Swapping side chains on a nanobody against a DUF1801 protein

A tyrosine on a short helix stands out in the site studied here, offering a partner both a ring to lie against and a hydroxyl for hydrogen bonding. It belongs to the target, a DUF1801 domain-containing protein from a Chloroflexota bacterium, and the binder is a nanobody. All structures and effects on binding described here are computed, not measured.

Target sequence: MADFAAVHERLRAILVPYFGSLSVTKDGPNGVAVEYPGLEGKPWGFVAATRLGKSYVSYYLMSVYAMPDLLDSISPELRRRMQGKSCFNFTKVDESLMAELEALTAAGMARRDEMLALARAAEARRR

Starting nanobody: EVQLVESGGGVVQPGGSLRLSCVASRITIEDLVVAWYRQTPGNQRDWLATIFGDGFALYADSVKGRFTVSRDNAKNTVYLQMNSLRPEDTALYYCRDYLGKYWGQGTLVTVSS

Structure prediction before any mutation:
Amino acid sequence: MADFAAVHERLRAILVPYFGSLSVTKDGPNGVAVEYPGLEGKPWGFVAATRLGKSYVSYYLMSVYAMPDLLDSISPELRRRMQGKSCFNFTKVDESLMAELEALTAAGMARRDEMLALARAAEARRR
Amino acid sequence: EVQLVESGGGVVQPGGSLRLSCVASRITIEDLVVAWYRQTPGNQRDWLATIFGDGFALYADSVKGRFTVSRDNAKNTVYLQMNSLRPEDTALYYCRDYLGKYWGQGTLVTVSS
């Protein structure tokens, strides 16, 4: 039992500082999504999202998928919230984990040029 | 090494449906962000959809509402359900890890009357 709306709002707050520099392609009670400007709807334009789910509330951060070294410094507790390699799931607001997720998000955002270079290299192999 | 292998292609009439499979080996597919692409002769591969490990999916506008991506972790498989098929959907279809650099042979879908 959890207040998933409160969890979702807390996760959304992590992304709000970036709304001025990213395209906000979804912003509603069940999810937020941000993408690189000019790359909306492209496979490598996706940056981050939240999703209010049935069993948990999810936070998606593509930078940790593309640049997994970002995960080297996160706590075991935050690591245990991961499902796959790009998604963190929560059922309650834990402020120490939210602070870690904020710092992780900022670290990924600071490496935007590297993120885009990796995506462009993969895209070039499409021919 | 990690492999994703496509299957399920075939010949179908306009308005028909097909389900493609993308089976992973040597990796748990839940760990991947998997994308579907298609290619027609003389063109680059077009992105269609992406699915995350938990089942969250994104779609290109050109297929939204007609195509659905899903996953079955017990079978280590991602699916692409294609409905209301049109002749312009004729293509070679591929699944890939989002940032992966290798393409398989794909599975051919032909939509013709």

Numbering runs sequentially along each chain, with no antibody scheme. The tyrosine is target Y65, initially met by binder V33 in CDR1 and D97 and Y98 in CDR3. CDR2 lies against target F46, R51 and Y60, while the framework reaches target P43, R125 and R126. Each round alters the binder's parent sequence, the best design so far, and is judged against it.

Round 1. Swapping D to G at position 97, in CDR3, is predicted to be strongly deleterious. The aspartate hydrogen-bonds to target Y65, and glycine has no side chain to do so. The variant cannot be placed reliably on the target, so the lost bond and a looser loop are only possible causes. D97 stays.

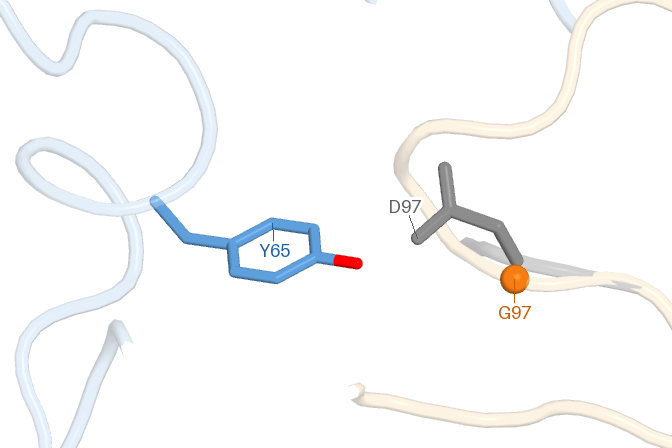
D to G at position 97 near target Y65, with the variant laid onto the earlier pose; in close-ups the old side chain is gray, the new one orange and target residues blue. Only one of the repeated predictions is pictured each time, with dashes for its possible hydrogen bonds; the discussion ignores those that don't recur across predictions.

Round 2. Three CDR3 swaps, Y to L at position 98, L to F at position 99 and G to H at position 100, together score above the parent sequence. L98 keeps target P43 and M62 but gives up the tyrosine's contacts with W44 and Y65 and its hydrogen bond to the P43 backbone. Where L99 met only target A66, F99 also reaches M62, Y65 and L118. H100 just grazes target R125. The phenyl ring's wider nonpolar contact is a plausible source of the gain, though no swap is isolated. All three carry forward.

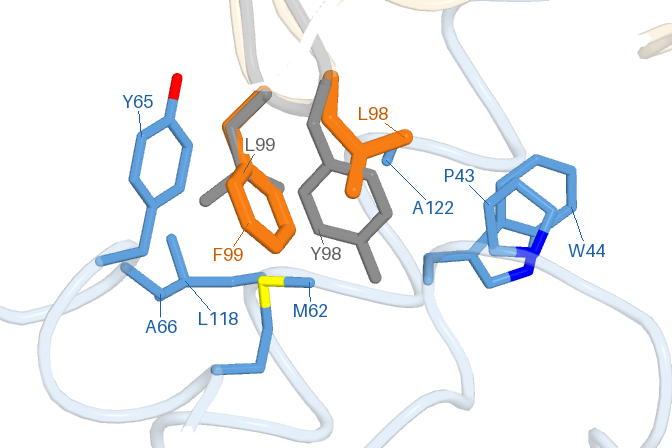
Y to L at position 98 and L to F at position 99, with target P43, W44, M62, Y65, A66 and L118.

Round 3. Combining E to G at position 30, in CDR1, with F to L at position 99 is predicted to destabilize the complex greatly. Glycine forfeits the glutamate's hydrogen bond to target Q83, and leucine retains target Y65 and A66 but loses M62 and L118. Either loss could matter, and both swaps are dropped.

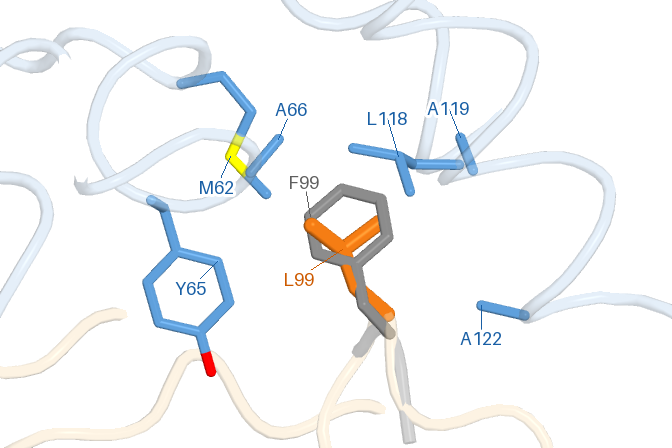
F to L at position 99, with target M62, Y65, A66 and L118.

Round 4. With L to F at position 32, in CDR1, the design scores far below the parent sequence. The leucine only brushes target Y65, and the variant has no dependable pose, so contacts do not explain the result. The ring may disturb the loop's own packing. L32 is retained.

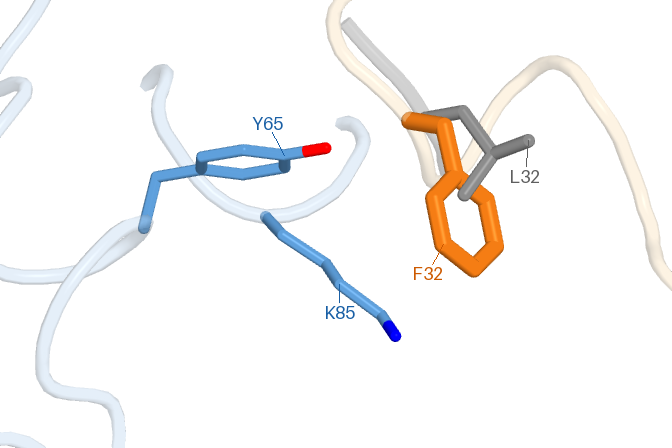
L to F at position 32, with target Y65 and K85.

Round 5. A swap of D to F at position 54, in CDR2, is predicted to be highly deleterious. The aspartate forms a salt bridge with target R51 and a hydrogen bond with Y60. Phenylalanine rests against target A49, R51 and Y60 and bonds to R51 through its backbone, while binder F56 shifts off R51 and Y60. The new packing apparently cannot replace the charge pair, and the swap is discarded.

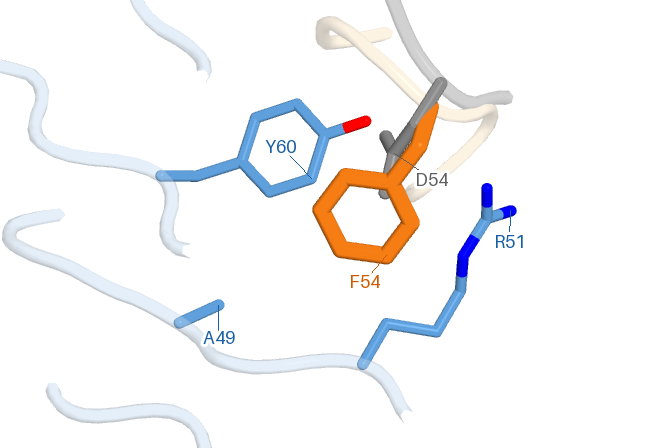
D to F at position 54, with target A49, R51 and Y60 and the old binder laid onto the new pose.

Round 6. Changing F to I at position 99 puts the variant far below the parent sequence. Isoleucine keeps target Y65 and picks up W44, but loses M62, A66 and L118. This single swap suggests that being hydrophobic is not enough here: the ring seems to span the target's helices as a shorter, branched chain cannot. F99 remains.

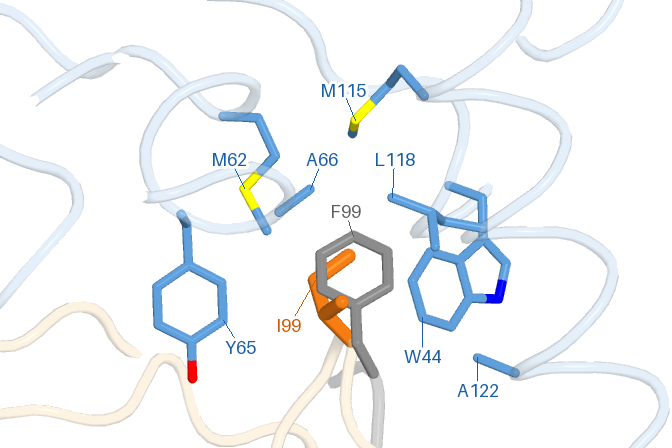
F to I at position 99, with target W44, M62, Y65, A66 and L118.

Round 7. The swap of V to Y at position 33 is predicted to destabilize the complex severely. Valine lies against target Y65 and hydrogen-bonds to it through the backbone. No reliable pose emerges with tyrosine, whose ring may be too large for such a close approach. The parent sequence is unchanged.

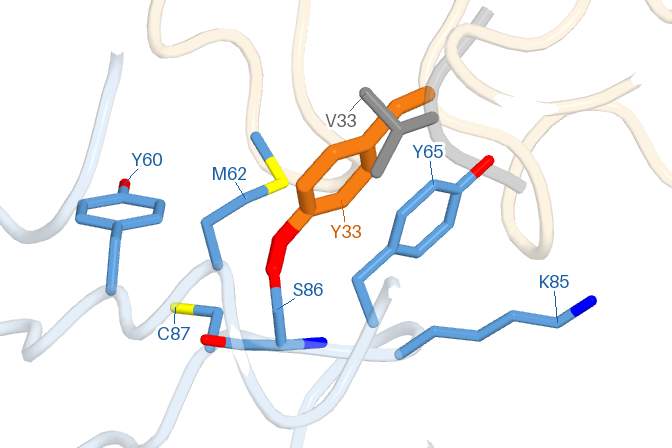
V to Y at position 33, with target Y60, M62, Y65 and K85.

Round 8. Together, D to F at position 31, F to W at position 56 and K to R at position 101 score below the parent sequence. F31 meets target K85 as the aspartate did, but without a complementary charge. W56 adds target F46 and A49 to the existing contacts with R51 and Y60, and R101, like the lysine, sets a positive charge against target R125. Elsewhere, binder Y37 loses target R126 and binder L58 loses target F46. The cost cannot be assigned to one swap, and none is kept.

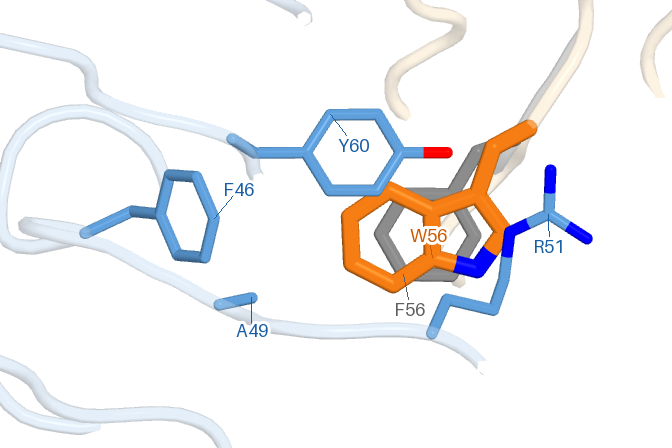
F to W at position 56, with target F46, A49, R51 and Y60.

Round 9. Pairing D to Q at position 97 with L to I at position 98 is predicted to be strongly deleterious. Glutamine still hydrogen-bonds to target Y65 but no longer lies against it, and isoleucine holds target P43 while losing M62. Preserving the bond thus appears insufficient when the packing around it thins. Both swaps are set aside.

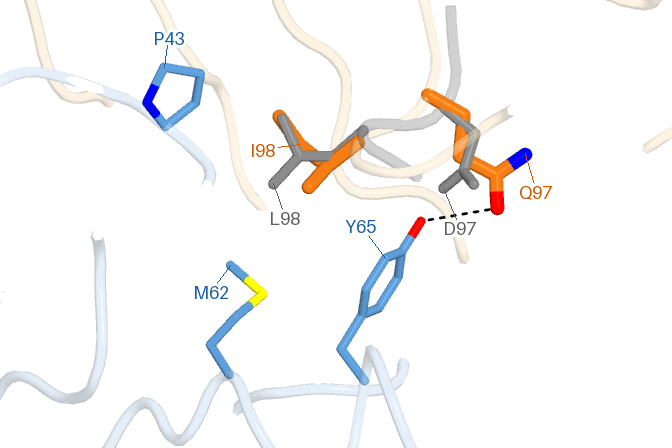
D to Q at position 97 and L to I at position 98, with target P43, M62 and Y65.

Round 10. A variant with V to F at position 33, F to Q at position 56 and D to I at position 97 scores far below the parent sequence. It yields no trustworthy pose. The swaps put a ring beside target Y65, remove one from target R51 and Y60, and eliminate the aspartate's bond to Y65. Any of these could be responsible, and none carries forward.

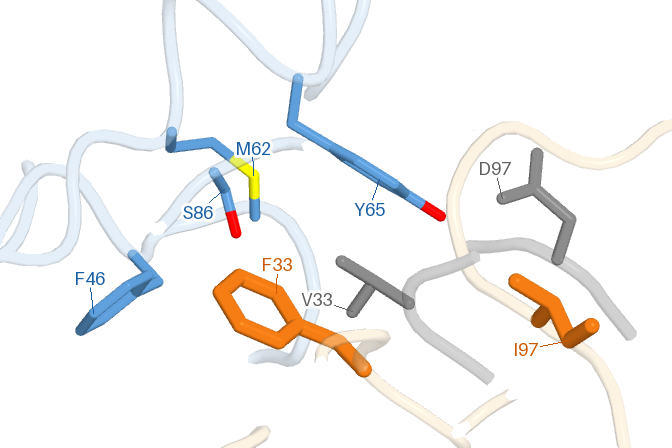
V to F at position 33 and D to I at position 97, with target F46, M62 and Y65.

Round 11. A large destabilization of the complex is predicted for D to S at position 54. Serine preserves both the hydrogen bond and the packing with target Y60, but loses the salt bridge to R51 and the contact with Q83. Because the Y60 bond survives, the comparison points to the negative charge as the likely requirement. D54 stays.

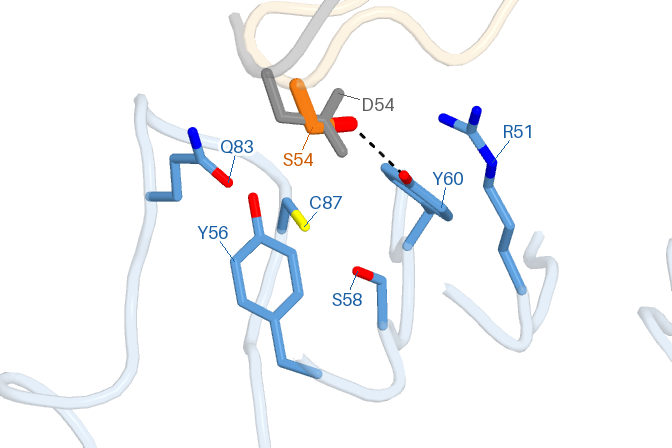
D to S at position 54, with target R51, Y60 and Q83.

Round 12. With I in place of D at position 54, the design scores far below the parent sequence. Only a backbone hydrogen bond to target R51 is left at this position, and binder F56 loses its contact with that arginine. Aromatic, small polar and aliphatic replacements all fare badly, consistent with a need for the salt bridge. The aspartate is kept.

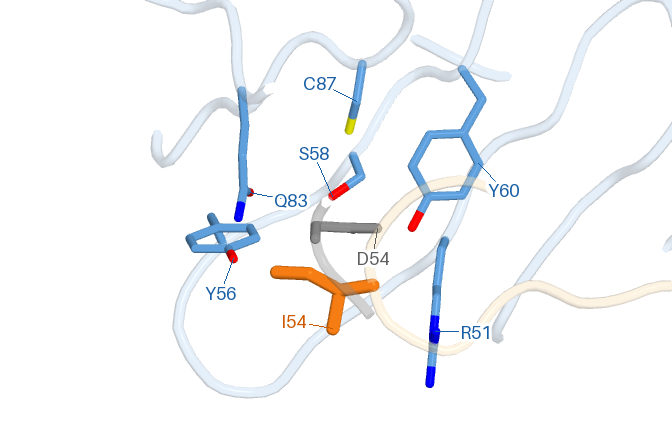
D to I at position 54, with target R51, Y60 and Q83.

Round 13. Swapping V to I at position 33 is predicted to be beneficial. Isoleucine keeps the packing and backbone hydrogen bond with target Y65 and also reaches M62, a contact valine lost in round 2. One extra carbon seems to fill space that cannot take a tyrosine ring. Although binder L58 leaves target F46, I33 joins the parent sequence.

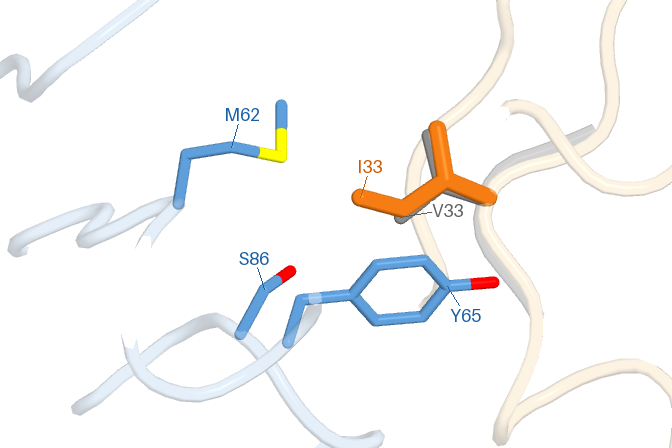
V to I at position 33, with target M62, Y65 and S86.

Round 14. The combination of I to V at position 33, D to S at position 54 and F to E at position 56 is predicted to be severely deleterious. The variant has no credible pose. Two of its swaps already compare poorly on their own, and a glutamate at position 56, in place of the ring against target R51 and Y60, does not make up for them. All three are discarded.

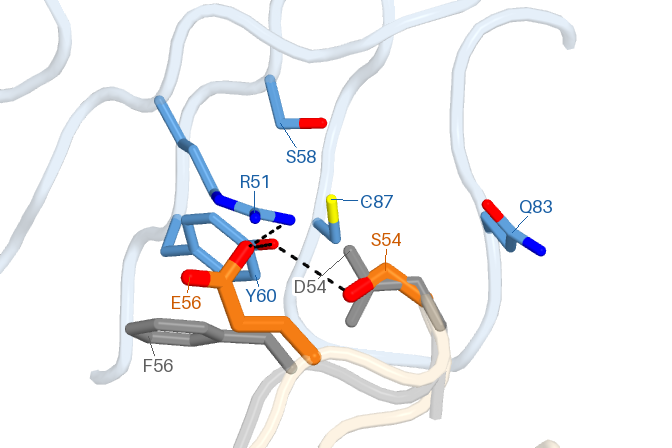
D to S at position 54 and F to E at position 56, with target R51, Y60 and Q83.

Round 15. Taken together, E to S at position 30, L to I at position 32 and L to Y at position 98 score far below the parent sequence. Serine loses the bond to target Q83, while I32 stays at the fringe of target Y65. Y98 regains Y65 and its bond to the target P43 backbone, but binder D97 loses both its bond and its packing with Y65. The returning ring may displace the aspartate, though the swaps cannot be separated. The parent sequence stands.

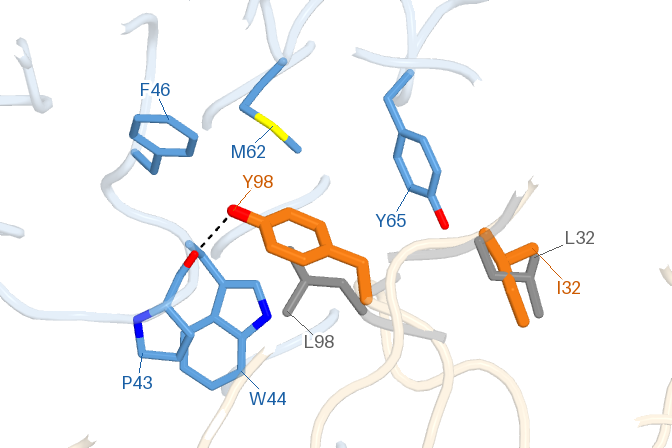
L to I at position 32 and L to Y at position 98, with target P43, W44, M62 and Y65.

Round 16. Swaps of L to E at position 32, T to V at position 50 and R to K at position 96 are jointly predicted to destabilize the complex greatly. In the parent sequence, T50 of CDR2 rests on target P43, L32 skims target Y65, and R96 of CDR3 skims target A122 and R125. With no reliable pose for the variant, these sparse contacts leave the result unexplained. None of the swaps is adopted.

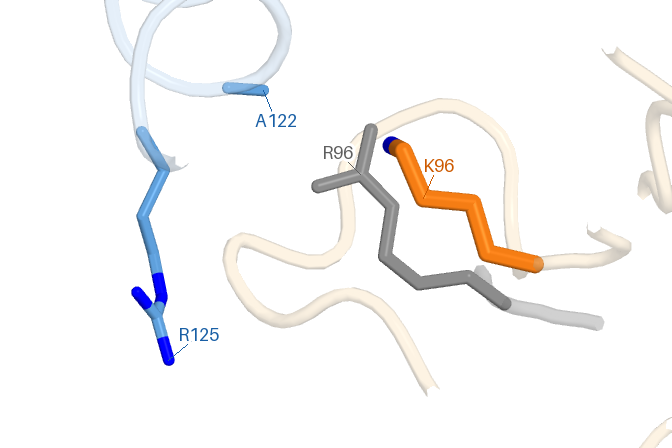
R to K at position 96, with target A122 and R125.

Round 17. Making E to S at position 30 alongside L to A at position 98 is predicted to be highly deleterious. The bond to target Q83 disappears again, and alanine gives up the leucine's packing on target P43, W44 and M62. Binder Y37 and H100 gain contact with target W44, while binder Q44 and R45 lose contacts with target R126. Removing bulk may let the interface shift, and both swaps are dropped.

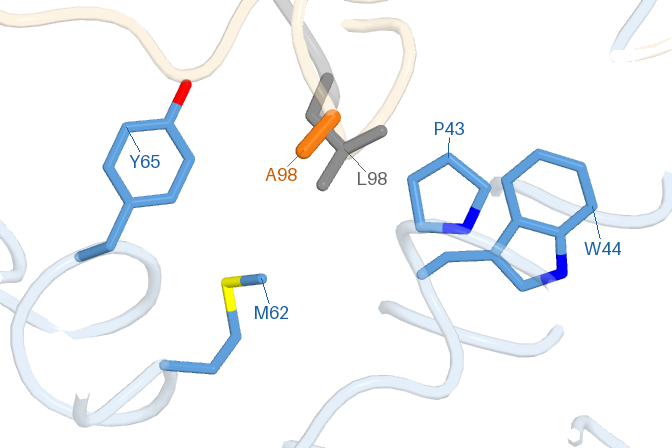
L to A at position 98, with target P43, W44, M62 and Y65.

Round 18. With F to W at position 56 and H to G at position 100, the variant scores above the parent sequence. The broader indole keeps target R51 and Y60 and adds F46. Glycine, restored from the starting design, makes a backbone hydrogen bond to target R125, which histidine only grazed. Either may contribute, and since W56 also appears in the lower-scoring variant of round 8, it cannot take the credit alone. Both swaps are kept.

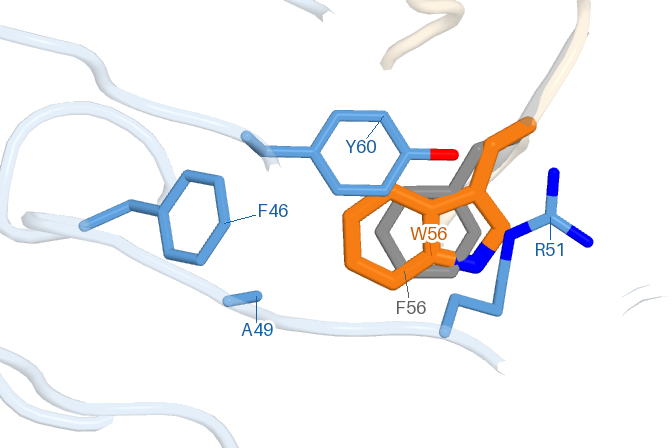
F to W at position 56, with target F46, A49, R51 and Y60.

The round 18 design is the best overall, scoring far above the start with a confidently modelled interface. It differs from the starting nanobody by V to I at position 33, F to W at position 56, Y to L at position 98 and L to F at position 99.

Final nanobody: EVQLVESGGGVVQPGGSLRLSCVASRITIEDLIVAWYRQTPGNQRDWLATIFGDGWALYADSVKGRFTVSRDNAKNTVYLQMNSLRPEDTALYYCRDLFGKYWGQGTLVTVSS

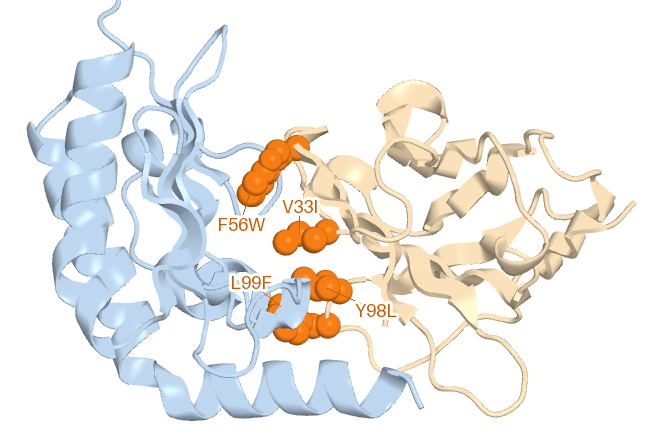
The whole final complex, with the target pale blue, the binder pale orange and side chains that differ from the start as orange spheres.

The predictions favor a binder that surrounds target Y65 and M62 with side chains of well-matched size: isoleucine at position 33, phenylalanine at 99 extending to target A66, L118 and A122, and aspartate at 97 to hydrogen-bond with Y65. On the target's strands, they favor aspartate at binder position 54, paired with R51 and bonded to Y60, beside an aromatic residue at 56.

Support for binder L98 against target P43, E30 bonded to target Q83, G100 bonded to target R125, and tryptophan over phenylalanine at 56 comes only from combined swaps. Framework residues Y37, Q44, R45 and W103 meet the target's terminal arginines, and W47 meets target P43 and W44, but these positions are untested. The swaps to avoid, by these predictions, are an aromatic ring at binder position 32 or 33, an uncharged residue at 54, glycine at 97 and a smaller aliphatic chain at 99.